A methionine on a helix of the target, an SCP2 domain-containing protein from Actinomycetota, offers a flexible, nonpolar surface to the first helix of a 71-residue minibinder. All structures and binding effects described here are computed, not measured.

Target sequence: MTDARVAYVDAEPNGLAAMVGGLIEANLLRHPRRLQLLRPAVIDLVALDADVAVSLSFDRQQVRVANGIANGRADVRVTTDSLSLVELAGAPLRLGLPDVLHPEGRLVARKVLAREIRIEGLLRHPLKLSRVTRLLSVV

Starting binder: SDRQAQAMLDFIFDLAERALRREGSPSAEEFYARIYRLKMSSELSPAEKFREGVRALKDFKRAEKERRRRQ

Modelled complex:
């Protein structure tokens, strides 16, 4: 099934771009109600240990996934290590936040509090962050 | 789902290639070798490959941390 909801800006998406684009496509297929989460936002994801980054540009119809950080200022930027990005995608959520009733959610929450997962724009754009985390979540 | 697992696995494959480019680390070479075997396997599902890939990534990170501590 081809889903036009994810568009890649680059001819050769990096591995992080492929992951997040693939996750959003798969999650929208599995959870069609998540289409409601497609609202305007610009989100950067940075894996410092792997020297790789992506920018997600959302509108009501689709997300455009680009290699590297946004040219302008993103609404939210998540900066962490590659393992933490995988863990974040798998963490159970409650209202777009890690669910601390589960070990996986507790791990992610601890890393955020310890600044191992850094989230710029969290206070200014909590709803944008919440929607993006729900779009990426496999749970 | 297999699609979700494959998407995350593609990231792990890319991470292994990047680790190898930093060359000079036995742990990076071991990580790449484990991931290459997973990539080439026709016997494992994407979910099984993903679980093994995460284990390999964790082992790589642990080995690199131990190596750096000794230097």
């Amino acid at each position: 099934m081809t889903d036009a909801r994810v568009a890649y800006v680059d001819a050769e998406p990096n591995g992080l771009a492929a992951m997040v684009g693939g996750l959003i496509e798969a999650n929208l297929l599995r959870h069609p109600r998540r289409l409601q989460l497609l609202r305007p936002a610009v989100i950067d994801l940075v894996a410092l240990d792997a020297d790789v980054a992506v920018s997600l540009s959302f509108d009501r119809q689709q997300v455009r996934v680009a290699n590297g950080i946004a040219n302008g200022r993103a609404d939210v930027r998540v900066t962490t290590d590659s393992l933490s990005l995988v863990e974040l995608a798998g963490a159970p959520l409650r209202l777009g936040l890690p669910d601390v009733l589960h070990p996986e959610g507790r791990l992610v929450a601890r890393k955020v509090l310890a600044r191992e997962i850094r989230i710029e724009g969290l206070l200014r754009h909590p709803l944008k962050l919440s929607r993006v985390t729900r779009l990426l979540s496999v749970v | 789902s297999d699609r979700q697992a494959q998407a995350m696995l593609d990231f792990i494959f890319d991470l292994a290639e990047r680790a190898l480019r930093r060359e000079g680390s036995p742990s990076a070479e071991e990580f790449y070798a484990r991931i290459y075997r997973l990539k080439m396997s026709s016997e494992l599902s994407p979910a099984e490959k993903f679980r093994e890939g995460v284990r390999a990534l964790k082992d790589f990170k642990r080995a690199e941390k131990e190596r750096r501590r000794r230097q």

That methionine, Met19, meets the binder's Ala7, Met8 and Phe11, while binder helix 3 lies against the target's Leu83 and Val86. Every substitution below is in the binder, and its contact partners belong to the target. Each mutant is compared with the working design, the best so far.

## Mutant 1: Asp14Thr and Phe50Trp

Asp14 hydrogen-bonds to the Gly15 backbone, and Phe50 rests on Val86. Our calculations indicate that the two substitutions together are neutral toward complex formation, and neither is kept. Thr14 loses the bond while the larger Trp50 reaches Gly90 and Val138 instead, so gains and losses may cancel.

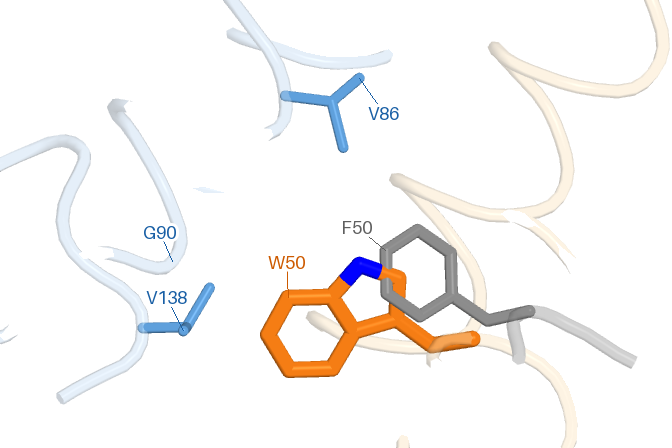
Phe50Trp with Val86, Gly90 and Val138, showing the old side chain in gray, the new in orange and target residues in blue. In every panel, a dashed line is a polar contact in that particular model; the text counts only contacts that most of the models share.

## Mutant 2: Ala7Ile

Ala7 faces Met19, Gly22 and Leu23. With Ala7Ile in place, predicted binding rises, and this becomes the working design. Isoleucine keeps the same partners and probably fills the space over Gly22, which has no side chain, more completely.

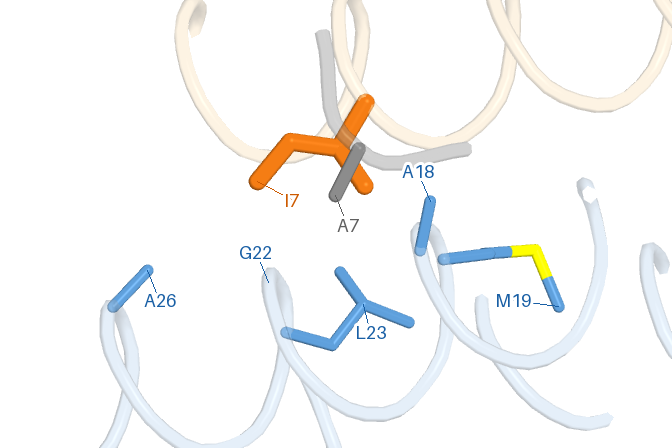
Ala7Ile with the target's Ala18, Met19, Gly22, Leu23 and Ala26.

## Mutant 3: Ser1Ile and Phe11Ser

Ser1 touches Arg30, and Phe11 covers Gly15, Leu16, Met19 and Val86. The pair is predicted to be highly detrimental to binding and is discarded. The binder can no longer be placed reliably on the target. Losing the central ring is a plausible cause, although Ser1Ile may contribute.

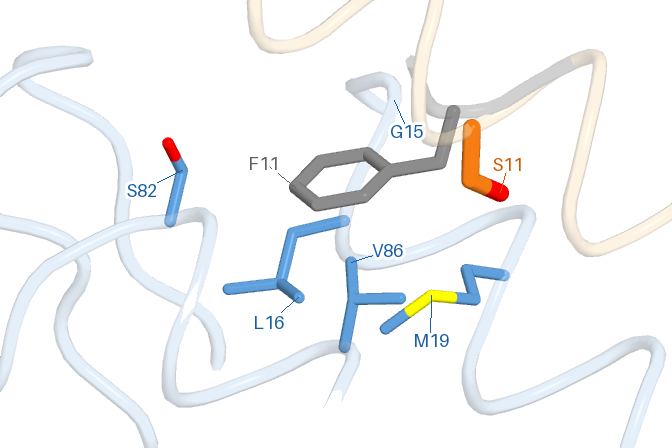
Phe11Ser with the target's Gly15, Leu16, Met19, Ser82 and Val86.

## Mutant 4: Leu15Glu

Leu15 sits against Ser82. With Leu15Glu, the binder is predicted to bind less avidly, so leucine stays. Glutamate only grazes Ala50, and the binder's Arg18 loses its hydrogen bond to that residue's backbone. A partly buried charge is probably a poor replacement for nonpolar contact.

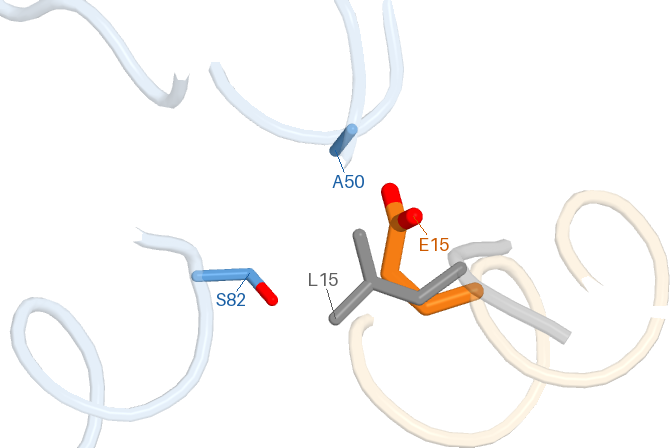
Leu15Glu with the target's Ala50 and Ser82.

## Mutant 5: Phe50Tyr and Leu57Ile

On helix 3, Phe50 contacts Val86 and Leu57 contacts Leu83. Relative to the working design, these substitutions make the predicted interaction weaker, and both are dropped. Each new residue keeps its partner, so the contacts do not explain the loss.

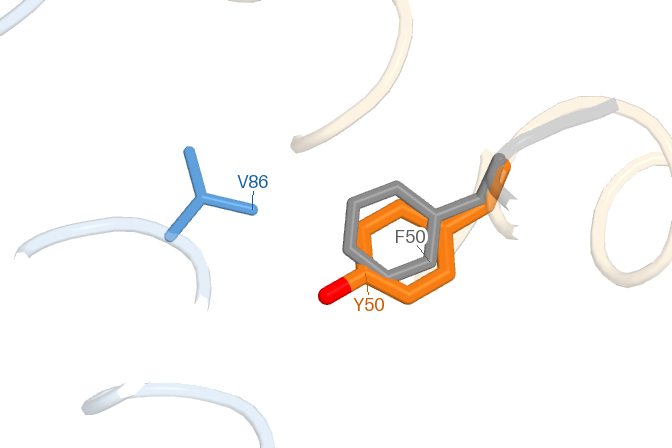
Phe50Tyr with the target's Val86.

## Mutant 6: Asp14Thr and Lys58Arg

Asp14 adjoins Gly15, while Lys58 lies on Leu83 and forms a salt bridge with Glu87. The computed verdict on binding is essentially unchanged, and the working design stands. Thr14 scarcely reaches Gly15, but arginine preserves both interactions of the lysine, as suits another long, positive side chain.

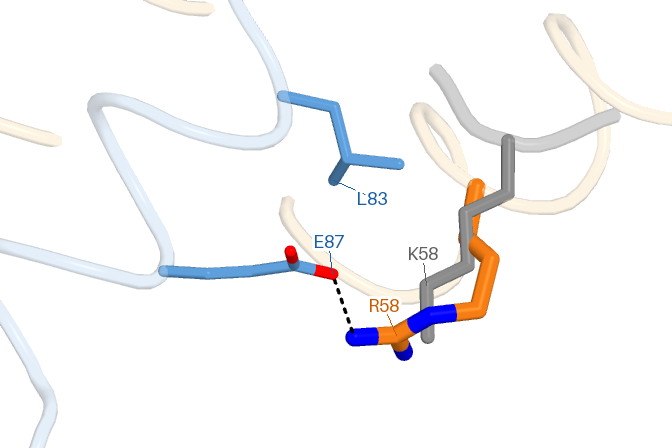
Lys58Arg with the target's Leu83 and Glu87.

## Mutant 7: Ile12Val

Ile12 touches Val86. Our calculations indicate that Ile12Val is about neutral toward complex formation, and it is not adopted. The shorter valine has no lasting target contact, suggesting that this one contributes little.

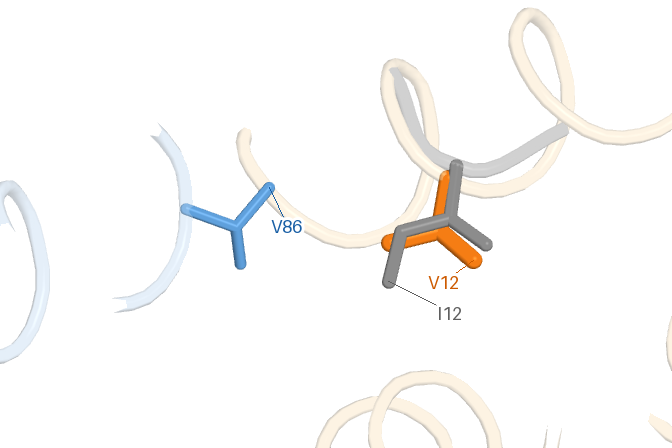
Ile12Val with the target's Val86.

## Mutant 8: Gln4Thr

Gln4 lies against Leu23 and Val138 and hydrogen-bonds to Asn27. With Gln4Thr in place, modelled binding rises, and the substitution is carried forward. Threonine keeps the nonpolar contacts without the bond, and the binder's Phe11 regains contact with Ser82. A compact, branched side chain may fit here better than a flexible amide.

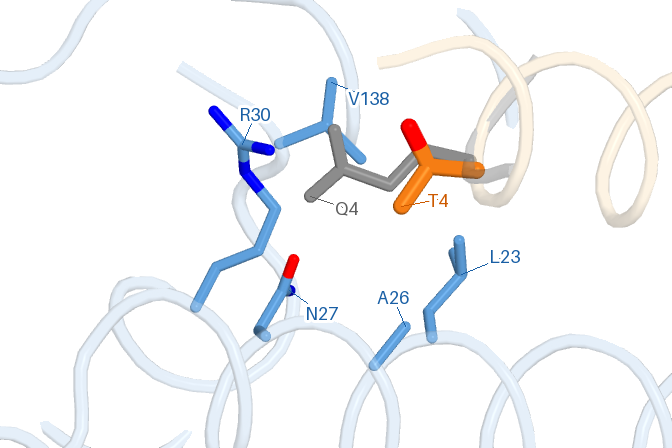
Gln4Thr with the target's Leu23, Ala26, Asn27, Arg30 and Val138.

## Mutant 9: Lys39Ser

Lys39, on helix 2, makes no persistent contact with the target. Lys39Ser is expected to be neutral for binding and is left out. Serine makes none either, consistent with a position outside the interface.

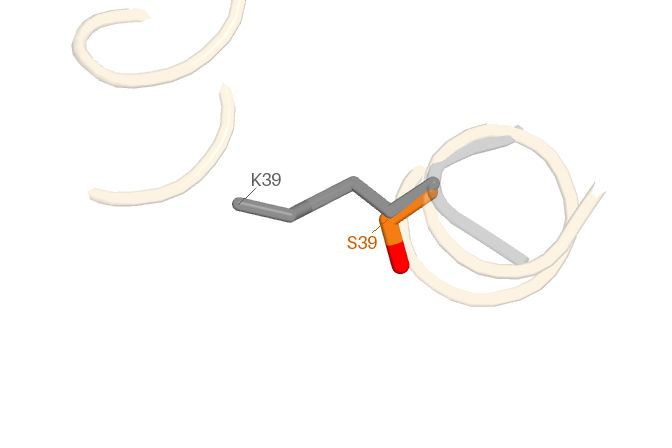
Lys39Ser, with no target residue near enough to draw.

## Mutant 10: Thr4Gln and Lys58Glu

Thr4 contacts Leu23 and Val138, and Lys58 contacts Leu83. With both replaced, the binder is expected to hold the target less avidly, so the mutant is set aside. Gln4 recovers its bond to Asn27 but reverses the favorable substitution of mutant 8. Glu58 still meets Leu83 but brings negative charge near Glu87, which may add repulsion.

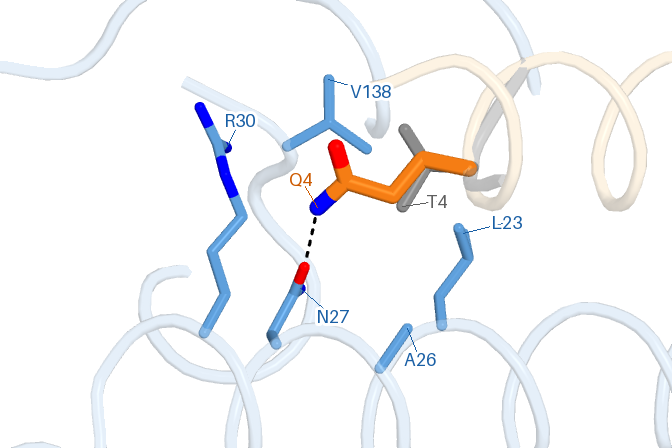
Thr4Gln with the target's Leu23, Ala26, Asn27, Arg30 and Val138.

## Mutant 11: Arg18Tyr and Val54Lys

Arg18 hydrogen-bonds to the Ala50 backbone, and Val54 just brushes Leu83 and Val86. Relative to the working design, the pair makes the predicted interaction stronger, and both are retained. Tyr18 settles against Ala50 and Lys54 against Val86, while the binder's Arg22 loses a backbone bond to Asp49. Added nonpolar contact from the ring or the lysine's hydrocarbon stem may outweigh the lost bonds, but their effects cannot be separated.

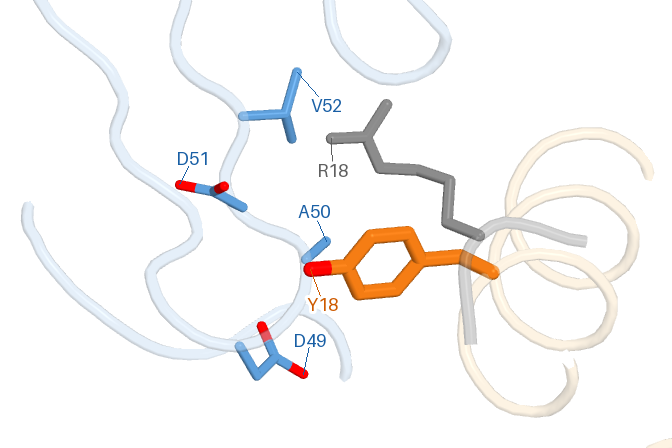
Arg18Tyr with the target's Asp49, Ala50, Asp51 and Val52.

## Mutant 12: Glu23Ile and Phe60Tyr

Neither Glu23 nor Phe60 engages the target consistently. Binding is computed to be much the same with the two substitutions, and neither is taken up. The new side chains also stay clear of the target, which probably accounts for this.

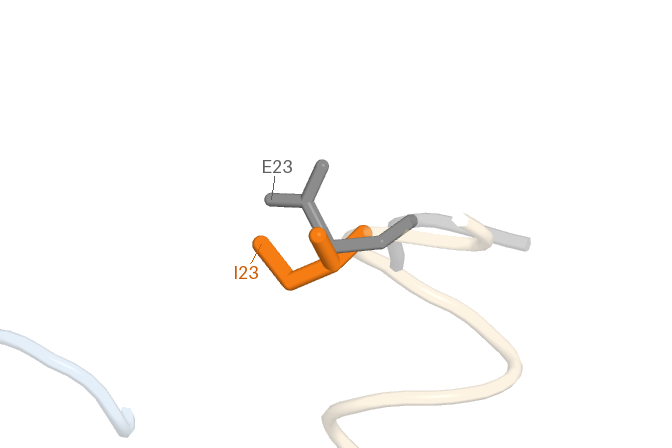
Glu23Ile, with no target residue within drawing distance.

## Mutant 13: Leu20Ala and Pro46Gly

Leu20, in helix 1, and Pro46, in helix 3, likewise lack stable target contacts. Our calculations indicate that these substitutions disfavor complex formation, and they are rejected. Neither new residue engages the target, so the contacts offer no explanation. A smaller side chain or a more flexible backbone might loosen the binder's own fold.

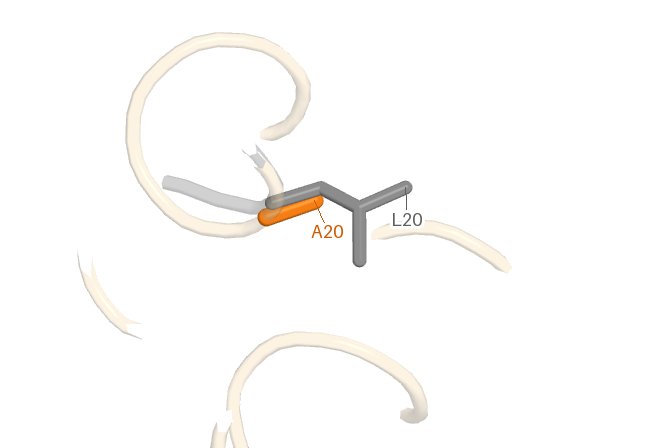
Leu20Ala, with no target residue close enough to show.

## Mutant 14: Lys54Met and Lys61Tyr

Lys54 rests on Val86, while Lys61 touches Leu83 and forms a salt bridge with Asp49. With both substitutions in place, predicted binding stays level, and the lysines remain. Met54 adds contact with Leu83. Tyr61 meets Asp81 and hydrogen-bonds to Asp49 and the backbone of Ser82 and Leu83, perhaps only compensating for the lost salt bridge.

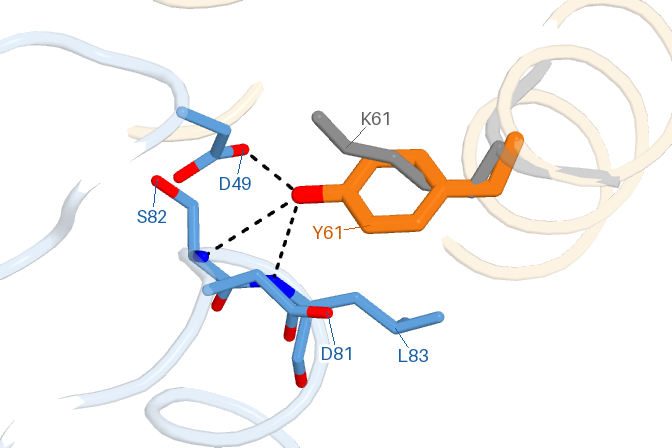
Lys61Tyr with the target's Asp49, Asp81, Ser82 and Leu83.

## Mutant 15: Arg3Val and Leu15Val

Arg3 contacts Ala26, and Leu15 contacts Ser82. Together the substitutions are predicted to be beneficial for binding, and both enter the working design. Val3 hardly reaches Ala26, Val15 keeps Ser82, and the binder's Lys61 gains a salt bridge with Asp81. The smaller side chains may let the binder seat better, though neither can be credited alone.

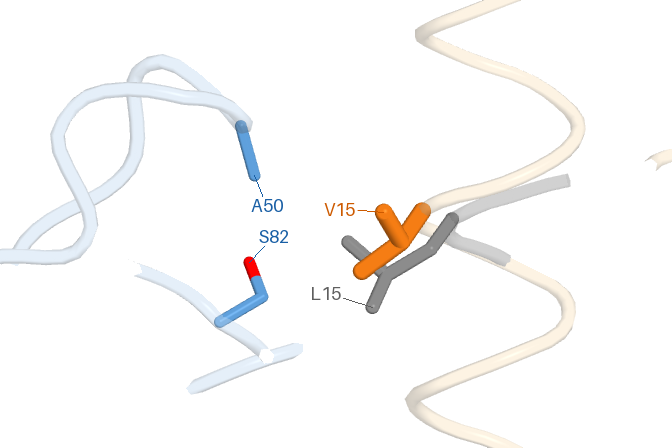
Leu15Val with the target's Ala50 and Ser82.

## Mutant 16: Asp14Ser and Lys39Ser

Asp14 now only skims Gly15, and Lys39 remains away from the target. With serine at both positions, the binder is expected to bind much as before, so the working design is unaltered. The serines leave these contacts as they were, suggesting that both positions are peripheral.

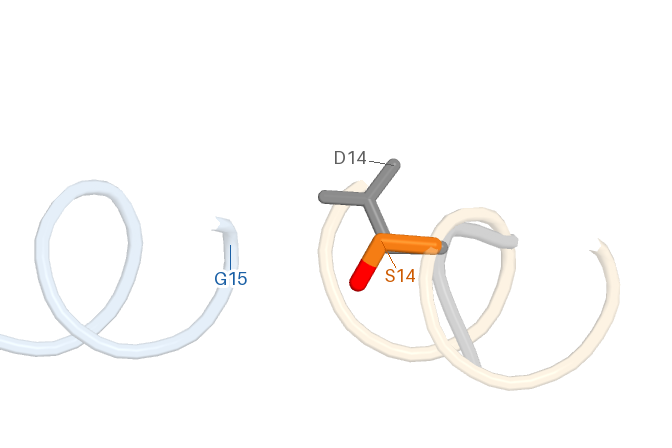
Asp14Ser with the target's Gly15.

## Mutant 17: Phe11Leu

Phe11 spans Gly15, Leu16, Met19, Ser82 and Val86. Relative to the working design, Phe11Leu makes the predicted interaction far weaker, and phenylalanine is kept. As with the serine mutant, no dependable binding arrangement emerges. Hydrophobicity alone appears insufficient, and the site probably needs the ring's size and flat shape.

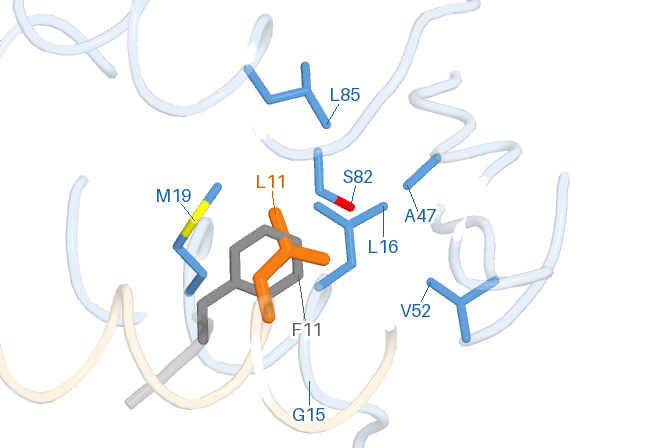
Phe11Leu with the target's Gly15, Leu16, Met19, Val52, Ser82 and Leu85.

## What the target wants from a binder

The best design is mutant 15, which carries Arg3Val, Gln4Thr, Ala7Ile, Leu15Val, Arg18Tyr and Val54Lys. Its interface is modelled with confidence, and it is predicted to bind far better than the starting binder.

Final binder: SDVTAQIMLDFIFDVAEYALRREGSPSAEEFYARIYRLKMSSELSPAEKFREGKRALKDFKRAEKERRRRQ

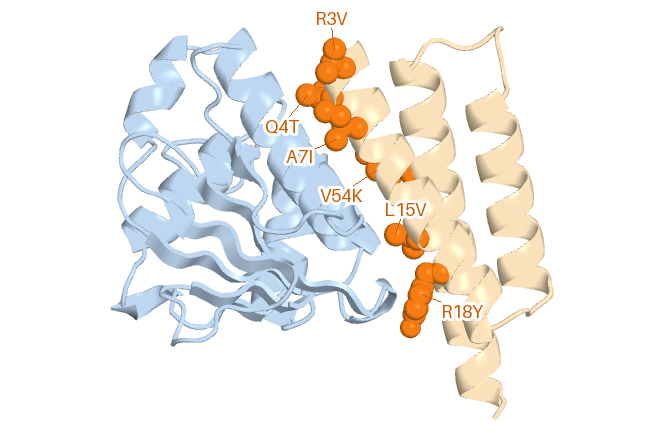
The final complex, with the target in pale blue, the binder in pale orange and side chains that differ from the start as orange spheres.

The predictions favor a largely nonpolar face on binder helix 1, anchored by Phe11 between the target's Met19 and Val86. Beside it, they favor a bulky Ile7 over Gly22 and a compact Thr4 against Leu23 and Val138, with the untested Met8 lying between Met19 and Val138. Position 15 suits a nonpolar residue against Ser82. Val3, Val15, Tyr18 near Ala50 and Lys54 on Val86 are supported only as members of pairs.

On helix 3, the models retain Phe50 on Val86 and Leu57 on Leu83. Positive side chains suit the acidic rim, at position 58 near Glu87 and position 61 between Asp49 and Asp81, although Tyr61 is tolerated alongside Met54. Positions 14 and 39 accept small polar residues.

The predictions argue most strongly against removing the ring at position 11. They also disfavor glutamate at 15 and, less certainly, at 58, as well as Phe50Tyr with Leu57Ile and Leu20Ala with Pro46Gly. Extra hydrogen bonds do not by themselves improve predicted binding, and close nonpolar fit appears the better guide.